Researcher: What surface does this nanobody cover on its target, a plasmid stabilization protein from Gammaproteobacteria?

Target: MLPILFHPATSEEVRTSFDWYQEQFDGLGRDFIQELDEAVHSIQSLPDTWPKMGKFHRRFVLSRFPYSVIYKVLNDETIFVVAIMHNHRQPGYWYDRN

Starting nanobody: QVQLVESGGGSVQAGGSLRLSCAASGTTFGIILYGWFRQAPGKEREGVAALFTLSGFTYYADSVKGRFTVSLDNAKNTVYLQMNSLKPEDTALYYCAAIRIKSSSSVRLEYEKYWGQGTQVTVSA

A model of the two together, with the target as the first chain:
Amino acid sequence: MLPILFHPATSEEVRTSFDWYQEQFDGLGRDFIQELDEAVHSIQSLPDTWPKMGKFHRRFVLSRFPYSVIYKVLNDETIFVVAIMHNHRQPGYWYDRN
Amino acid sequence: QVQLVESGGGSVQAGGSLRLSCAASGTTFGIILYGWFRQAPGKEREGVAALFTLSGFTYYADSVKGRFTVSLDNAKNTVYLQMNSLKPEDTALYYCAAIRIKSSSSVRLEYEKYWGQGTQVTVSA
Repeated sequence: MLPILFHPATSEEVRTSFDWYQEQFDGLGRDFIQELDEAVHSIQSLPDTWPKMGKFHRRFVLSRFPYSVIYKVLNDETIFVVAIMHNHRQPGYWYDRN
Repeated sequence: QVQLVESGGGSVQAGGSLRLSCAASGTTFGIILYGWFRQAPGKEREGVAALFTLSGFTYYADSVKGRFTVSLDNAKNTVYLQMNSLKPEDTALYYCAAIRIKSSSSVRLEYEKYWGQGTQVTVSA
């Protein structure tokens, strides 16, 4: 499995999304985190399998929650997670993340 | 912009069943989640069940798992709550809720939450 790094902004994206789901239904935020962890493992196991998004990124779409993991593979050696993106947001807000 | 009308409430003895309906109308485009909530007298409103409209994923509170089932008829824009093995502690005013996203082009998500007026469920011992 390749090593994985997260852009600093992703911590707040995860925390905000977790809090929002927990506000709606107790326990739903934990279900979100579980699927997100599963997605990260899938990316680490098969980093080149998931659909490309633009020239430099790939998008893993979660199956239960309306979120995607936006990542790129640096020098074929390291996974860099750029965003944890709600599927209804436009992607431009993370374009400058490096 | 979204109207929600619940029906199907009533009185039943413990062990009985009820099926609640929630008909959605108006700008139902962009609803991402339907939810059922309940509020007993003197208690805070609690989430009971939820359904994600795209994936079909469902959530249930621990107190109702295995007894309640949420479902959606997309053709009718109607969400259902099948309540089986009812207990006196299920007595409450039941609300349907819908969560809508205003625009897919938004840089920032804007959630709209809509509520029905509620339907009473009373479970006698």

Modeller: It covers the target's helix and loop region from Trp20 to Asp31, a loop from Ser63 to Pro66, and a stretch from His86 to Gln90. The binder's CDR2 loop spans the first two, while CDR3 reaches the first and third. All structures and binding changes here are computed rather than measured. Numbering is sequential, without an antibody scheme.

Researcher: With the starting nanobody as the reference, is its Phe52→Trp + Ser104→Tyr mutant an upgrade or a downgrade?

Modeller: A large predicted downgrade. Binder Phe52 sits against the target's Tyr21, Leu28, Phe65 and Pro66, while binder Ser104 only grazes the surface. The mutant cannot be placed reliably. Tryptophan may crowd that hydrophobic patch, but either substitution could be responsible.

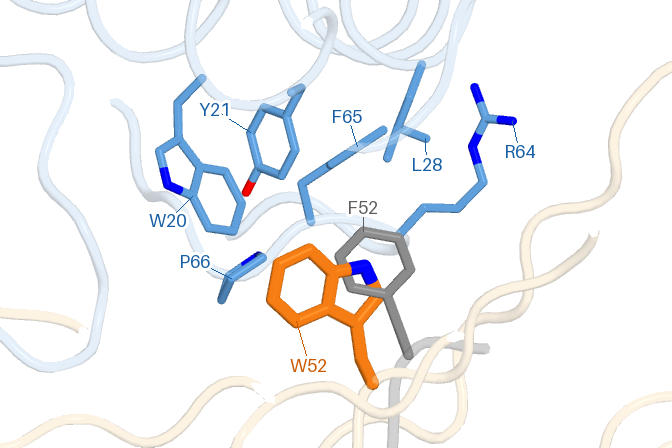
Phe52→Trp near target Tyr21, Leu28, Phe65 and Pro66, with the old side chain gray, the new orange and target residues blue. Here and below, any dashes link polar atoms that lie close in one sampled model; some don't hold up in repeat predictions, and the text doesn't count them.

Researcher: Does Phe57→Ile + Ser106→Phe lose affinity?

Modeller: Yes, predicted affinity drops sharply, and no dependable complex emerges. Binder Phe57 lies against target Asp31, Arg64 and Phe65, where a branched chain may replace a flat ring poorly. Binder Ser106 just brushes target Arg89 and Gln90, so added bulk could also interfere.

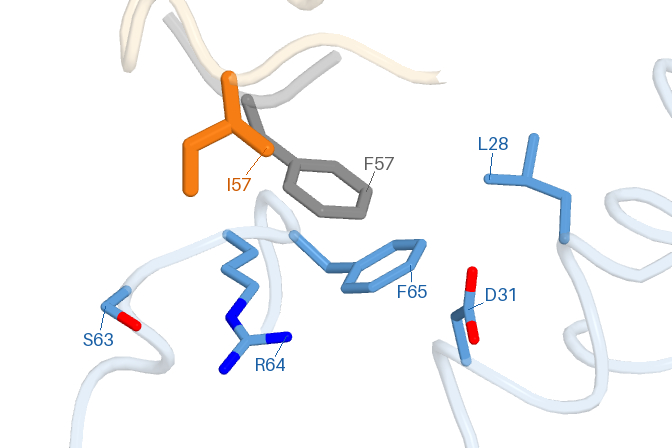
Phe57→Ile beside target Asp31, Arg64 and Phe65.

Researcher: Does Lys102→Pro + Val107→Ile improve on the reference?

Modeller: No, predicted binding is on a par. Binder position 102 has no lasting contact either way, and 107 keeps its hydrogen bond to target Arg89, made through the binder's backbone.

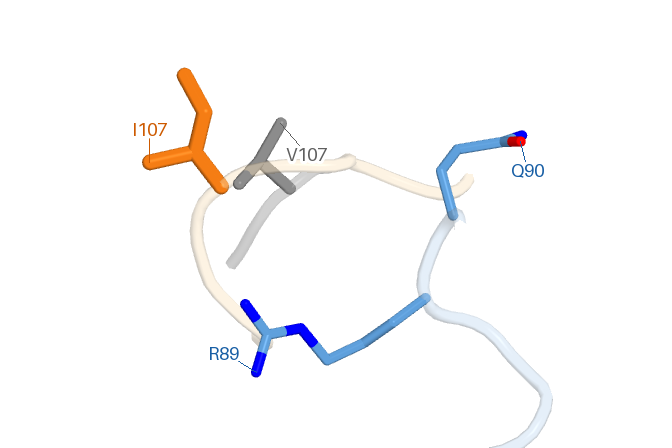
Val107→Ile beside target Arg89 and Gln90.

Researcher: Is Val107→Leu an upgrade or a downgrade?

Modeller: Neither; a sideways move in the prediction. The backbone bond to target Arg89 persists, which probably explains why similar hydrophobic side chains are interchangeable here.

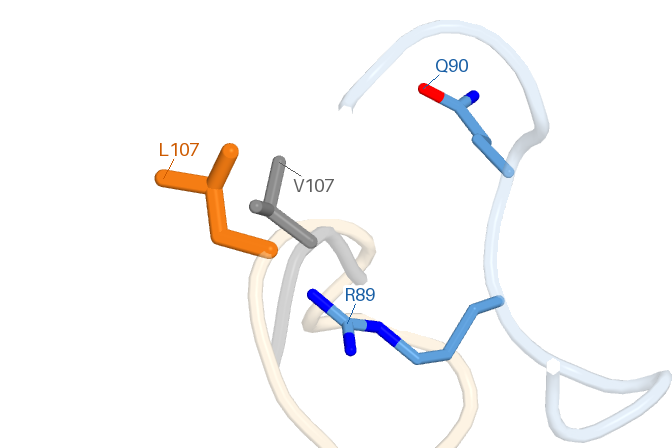
Val107→Leu beside target Arg89 and Gln90.

Researcher: Does Phe52→Lys + Lys113→Gln cost affinity?

Modeller: Yes, the computed loss is large, and the binder's placement becomes uncertain. Lysine would bring a charge into the hydrophobic patch around target Phe65, while replacing binder Lys113 may disturb its hydrogen bond to target Gln24.

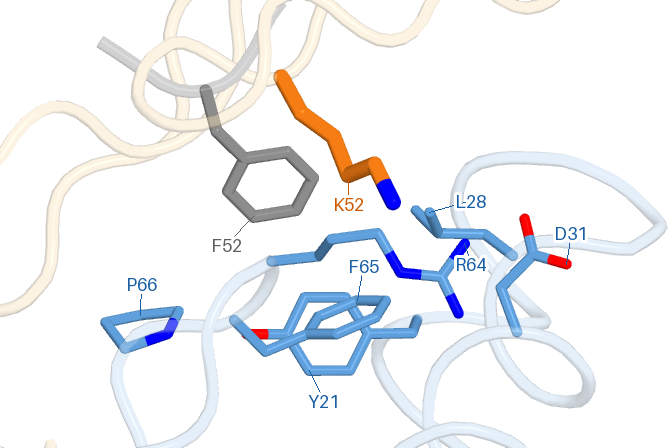
Phe52→Lys among target Tyr21, Leu28, Phe65 and Pro66.

Researcher: Does binding improve with Tyr59→Leu?

Modeller: No, modelled binding declines steeply. Binder Tyr59 rests on target Phe25, Gly27 and Leu28 and hydrogen bonds to the backbone of target Asp26. Leucine yields no trustworthy arrangement, suggesting that this surface needs a broad ring, a hydrogen bond donor or both.

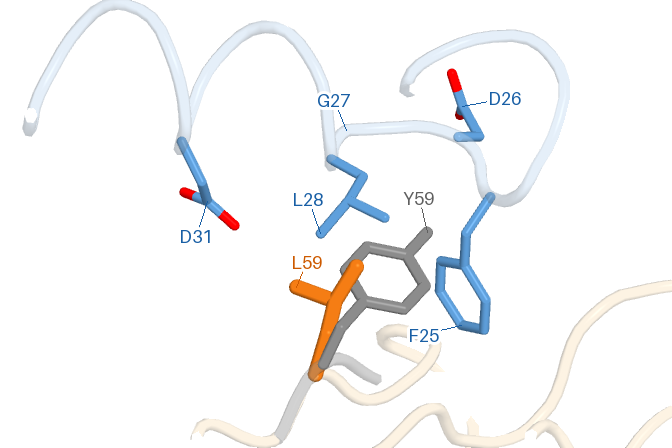
Tyr59→Leu beside target Phe25, Asp26, Gly27 and Leu28.

Researcher: Is Val107→Ser + Leu109→Phe a step up or down?

Modeller: A predicted step down. Serine keeps the backbone bond to target Arg89, and phenylalanine meets target His86 and Arg89 as leucine does. Elsewhere, binder Ile99 loses contact with target Gln24. CDR3 may shift, though neither substitution can be singled out.

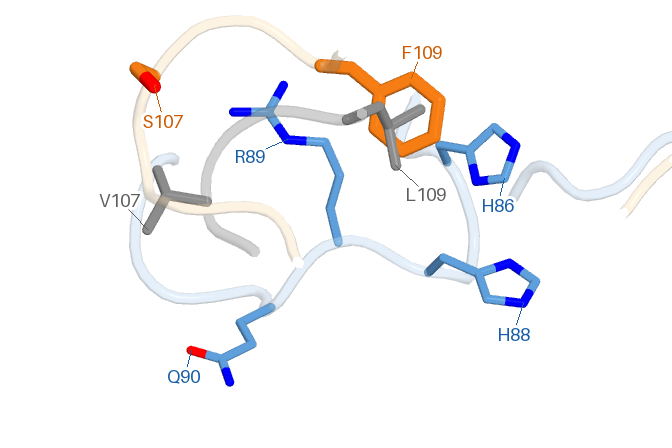
Val107→Ser + Leu109→Phe near target His86, His88 and Arg89.

Researcher: Does Phe57→Asn + Leu109→Val lose affinity?

Modeller: Yes, a heavy loss is predicted, with no settled binding geometry. Both side chains shrink, plausibly removing support from target Arg64 and Phe65 in one place and target His86 and Arg89 in the other.

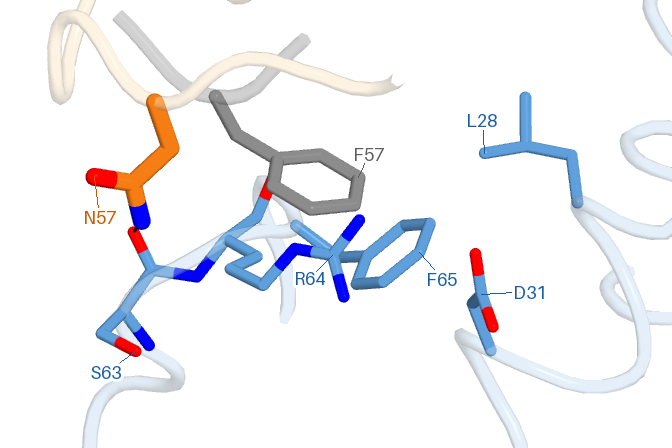
Phe57→Asn beside target Asp31, Arg64 and Phe65.

Researcher: Does Ser55→Ala + Phe57→Ser bind better than the reference?

Modeller: No, expected binding is far weaker, and the new contacts are uncertain. Binder Ser55 hydrogen bonds to the backbone of target Arg64. The mutant removes both that hydroxyl and the ring lying against the same arginine, and either loss could matter.

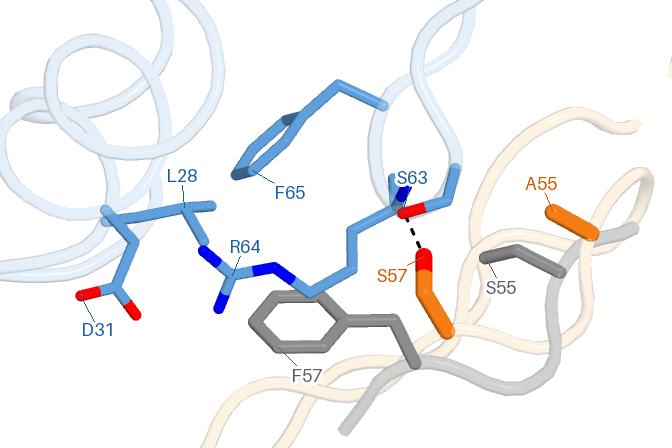
Ser55→Ala + Phe57→Ser near target Ser63, Arg64 and Phe65.

Researcher: Is Ser103→Leu an upgrade or a downgrade?

Modeller: A predicted downgrade. Binder Ser103 has no consistent partner, whereas leucine reaches target His88. The contacts do not explain the decline; an added contact need not be a benefit.

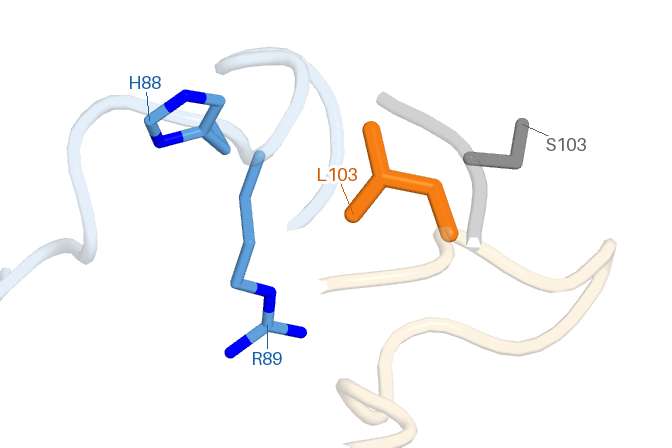
Ser103→Leu near target His88 and Arg89, with the old binder laid onto the new pose.

Researcher: Does Tyr59→Trp lose affinity?

Modeller: No, it gains predicted affinity and becomes the reference. Tryptophan gives up tyrosine's bond to the target Asp26 backbone, but covers target Phe25 through Leu28 and hydrogen bonds to target Asp31. Its larger ring and NH donor seem to suit this surface, and leucine offers neither.

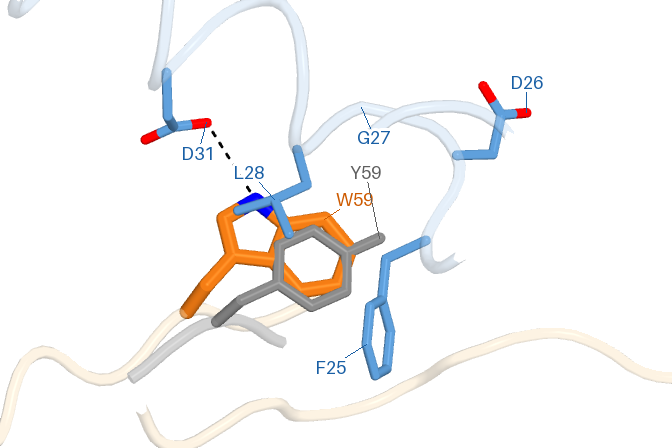
Tyr59→Trp beside target Phe25 through Leu28 and Asp31.

Researcher: Does Ser55→Lys improve on this reference?

Modeller: No, computed binding declines greatly. Serine's packing and backbone bond with target Arg64 give way to a bond to the target Ser63 backbone, and binder Trp59 loses its bond to target Asp31. A long, positive side chain probably fits badly beside arginine.

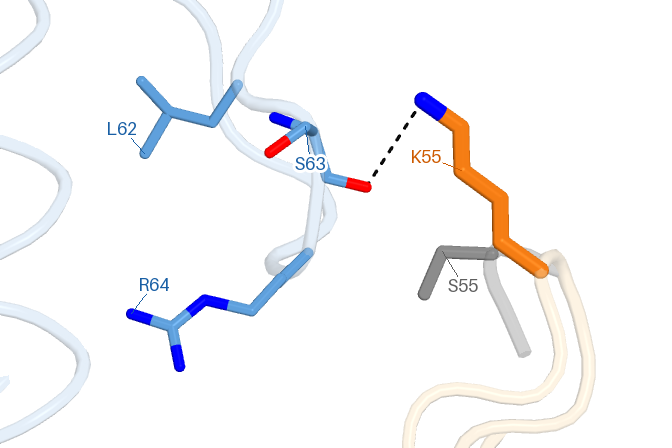
Ser55→Lys beside target Leu62, Ser63 and Arg64.

Researcher: Is Phe52→Ile + Trp59→Tyr an upgrade or a downgrade?

Modeller: A modelled downgrade. Isoleucine retains target Phe65 but loses target Tyr21, Leu28 and Pro66. Tyrosine resumes its original contacts, and binder Phe37 parts from target Gln24. Undoing the favorable tryptophan could account for the decline, so isoleucine's effect is unclear.

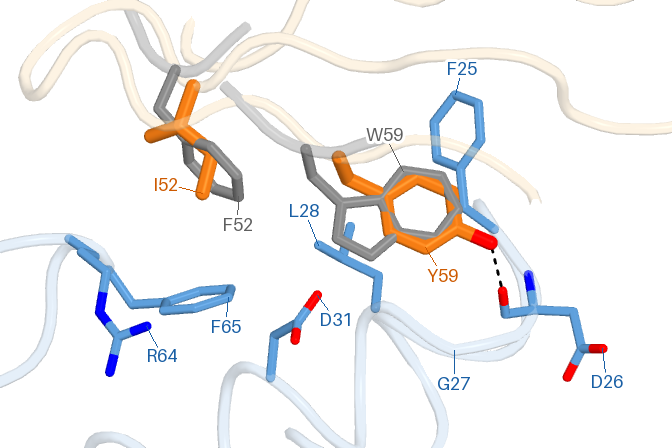
Phe52→Ile + Trp59→Tyr near target Phe25, Asp26, Leu28 and Phe65.

Researcher: Does Ile99→Thr + Ser105→Asn cost affinity?

Modeller: No, predicted affinity is preserved, and the reference stays. Threonine keeps target Trp20 but loses target Gln24, while binder position 105 goes from skimming target Gln90 to a backbone hydrogen bond with it. Binder Leu33 moves from target Phe25 to Trp20. These changes may cancel out.

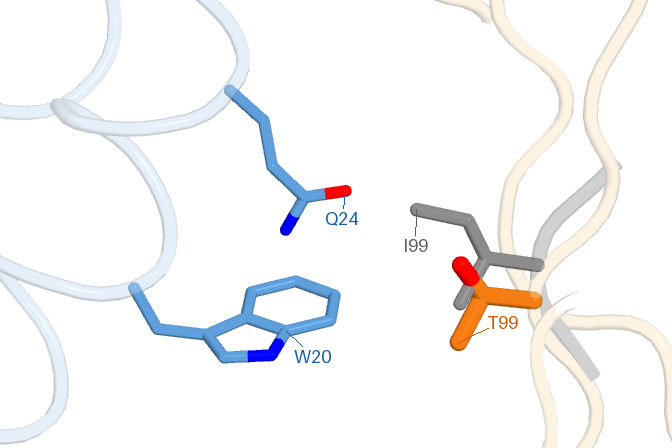
Ile99→Thr beside target Trp20 and Gln24.

Researcher: Does binding improve with Ser55→Trp + Ile101→Tyr?

Modeller: No, predicted binding falls a long way, leaving no credible placement. Tryptophan may be too large for serine's spot against target Arg64, and tyrosine may upset the contact binder Ile101 makes with target His88.

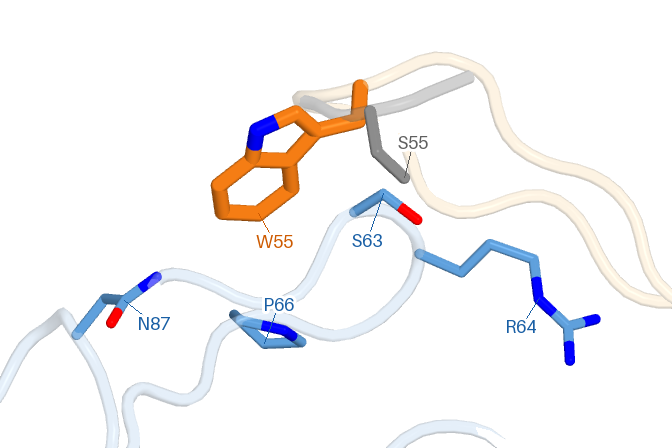
Ser55→Trp near target Ser63, Arg64, Pro66 and Asn87.

Researcher: Is Phe57→Asn + Tyr111→Leu a step up or down?

Modeller: A large predicted step down, with the complex unresolved. The binder gives up one ring against target Arg64 and Phe65 and another against target Trp20. Lost aromatic packing is a plausible cause at either site.

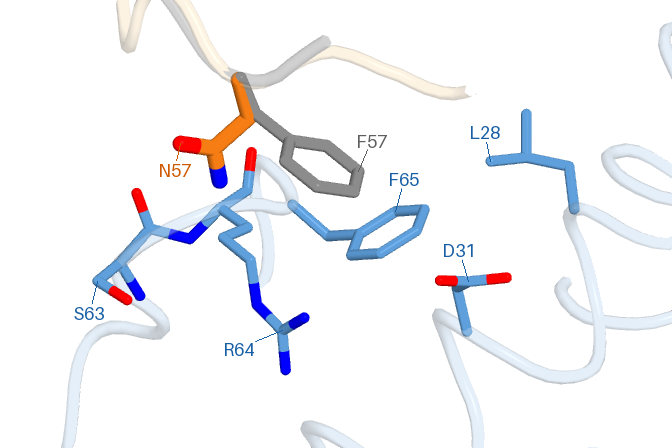
Phe57→Asn near target Arg64 and Phe65, with the mutant laid onto the earlier design's pose.

Researcher: Does Ile99→Leu + Ser106→Arg lose affinity?

Modeller: Yes, modelled affinity is lost. Leucine keeps target Trp20 and drops target Gln24, arginine touches target Gln90 as serine does, and binder Trp59 loses its bond to target Asp31. The threonine mutant also drops that glutamine contact without a net penalty, so the cause is uncertain.

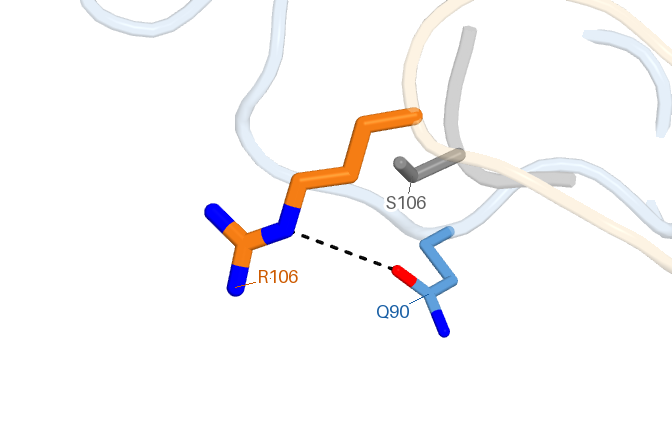
Ser106→Arg beside target Gln90.

Researcher: Does Phe52→Ile + Phe57→Tyr improve on the reference?

Modeller: Yes, predicted binding improves, and both substitutions carry forward. Tyrosine keeps the ring against target Arg64 and Phe65 and adds packing and a hydrogen bond with target Asp31, which no longer bonds to binder Trp59. Isoleucine again touches only target Phe65, and binder Phe37 loses target Gln24. The new hydroxyl may outweigh these losses, but neither substitution appears alone.

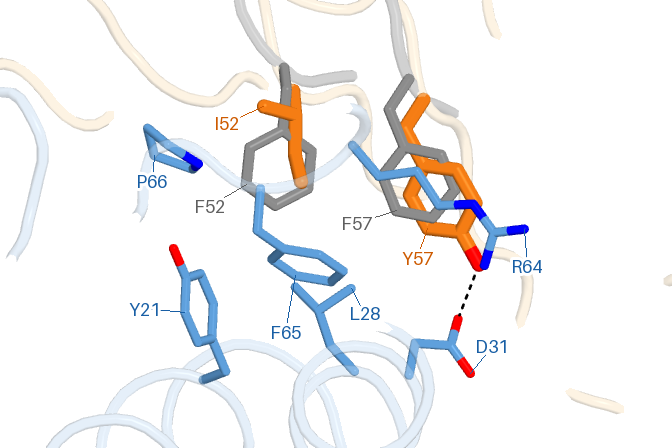
Phe52→Ile + Phe57→Tyr near target Tyr21, Asp31, Arg64 and Phe65.

Researcher: Is Leu33→Ile + Leu54→Glu an upgrade or a downgrade?

Modeller: A predicted upgrade, making it the reference. In CDR1, binder Ile33 keeps target Phe25 and adds target Trp20. In CDR2, Leu54 has no regular partner, whereas glutamate lies against target His88 and hydrogen bonds to it. Better hydrophobic fit and an acceptor for histidine could both contribute.

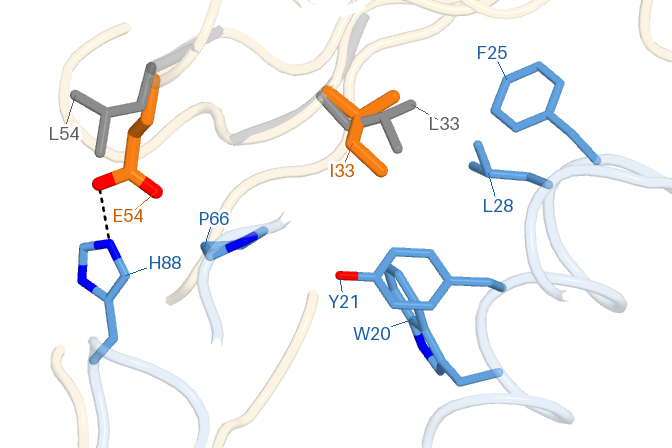
Leu33→Ile + Leu54→Glu near target Trp20, Phe25 and His88.

Researcher: Which design is best overall?

Modeller: The one carrying Leu33→Ile + Phe52→Ile + Leu54→Glu + Phe57→Tyr + Tyr59→Trp. It is predicted to bind far better than the start, with a confidently modelled interface.

Its sequence: QVQLVESGGGSVQAGGSLRLSCAASGTTFGIIIYGWFRQAPGKEREGVAALITESGYTWYADSVKGRFTVSLDNAKNTVYLQMNSLKPEDTALYYCAAIRIKSSSSVRLEYEKYWGQGTQVTVSA

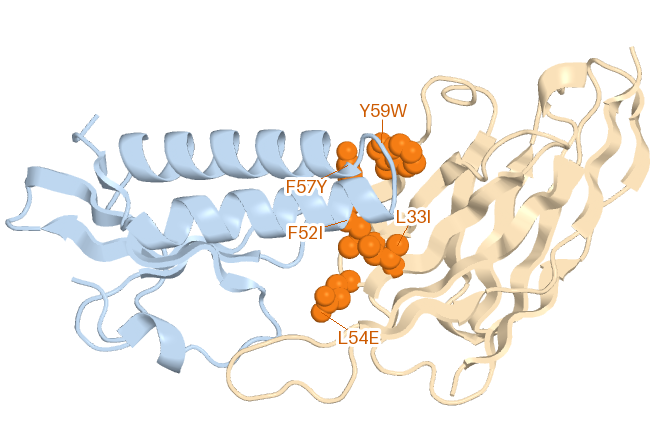
The whole final complex, with the target pale blue, the binder pale orange and side chains that differ from the start as orange spheres.

Researcher: What does this target want from a binder?

Modeller: The predictions favor aromatic rings that can donate hydrogen bonds in CDR2: tryptophan at binder position 59, over target Phe25 through Leu28, and tyrosine at 57, against target Asp31, Arg64 and Phe65. They also favor a small serine at binder position 55, a hydrophobic phenylalanine or isoleucine at 52, and isoleucine at 33 together with glutamate at 54, facing target Trp20 and His88 respectively. Only the gain at 59 is isolated.

Around these, the favored binder keeps framework Phe37 and CDR2 Ala50 against target Phe25. Its Ile99, Tyr111 and Lys113 cover target Trp20 and Gln24, and its Ile101 and Leu109 meet the stretch around target His88. Binder position 107 bonds through its backbone and accepts valine, isoleucine or leucine.

The predictions argue against binder leucine at 59 or 103 and lysine at 55. Less certainly, because these come in pairs, they disfavor losing the ring at 57, tryptophan at 52 or 55, and lysine at 52.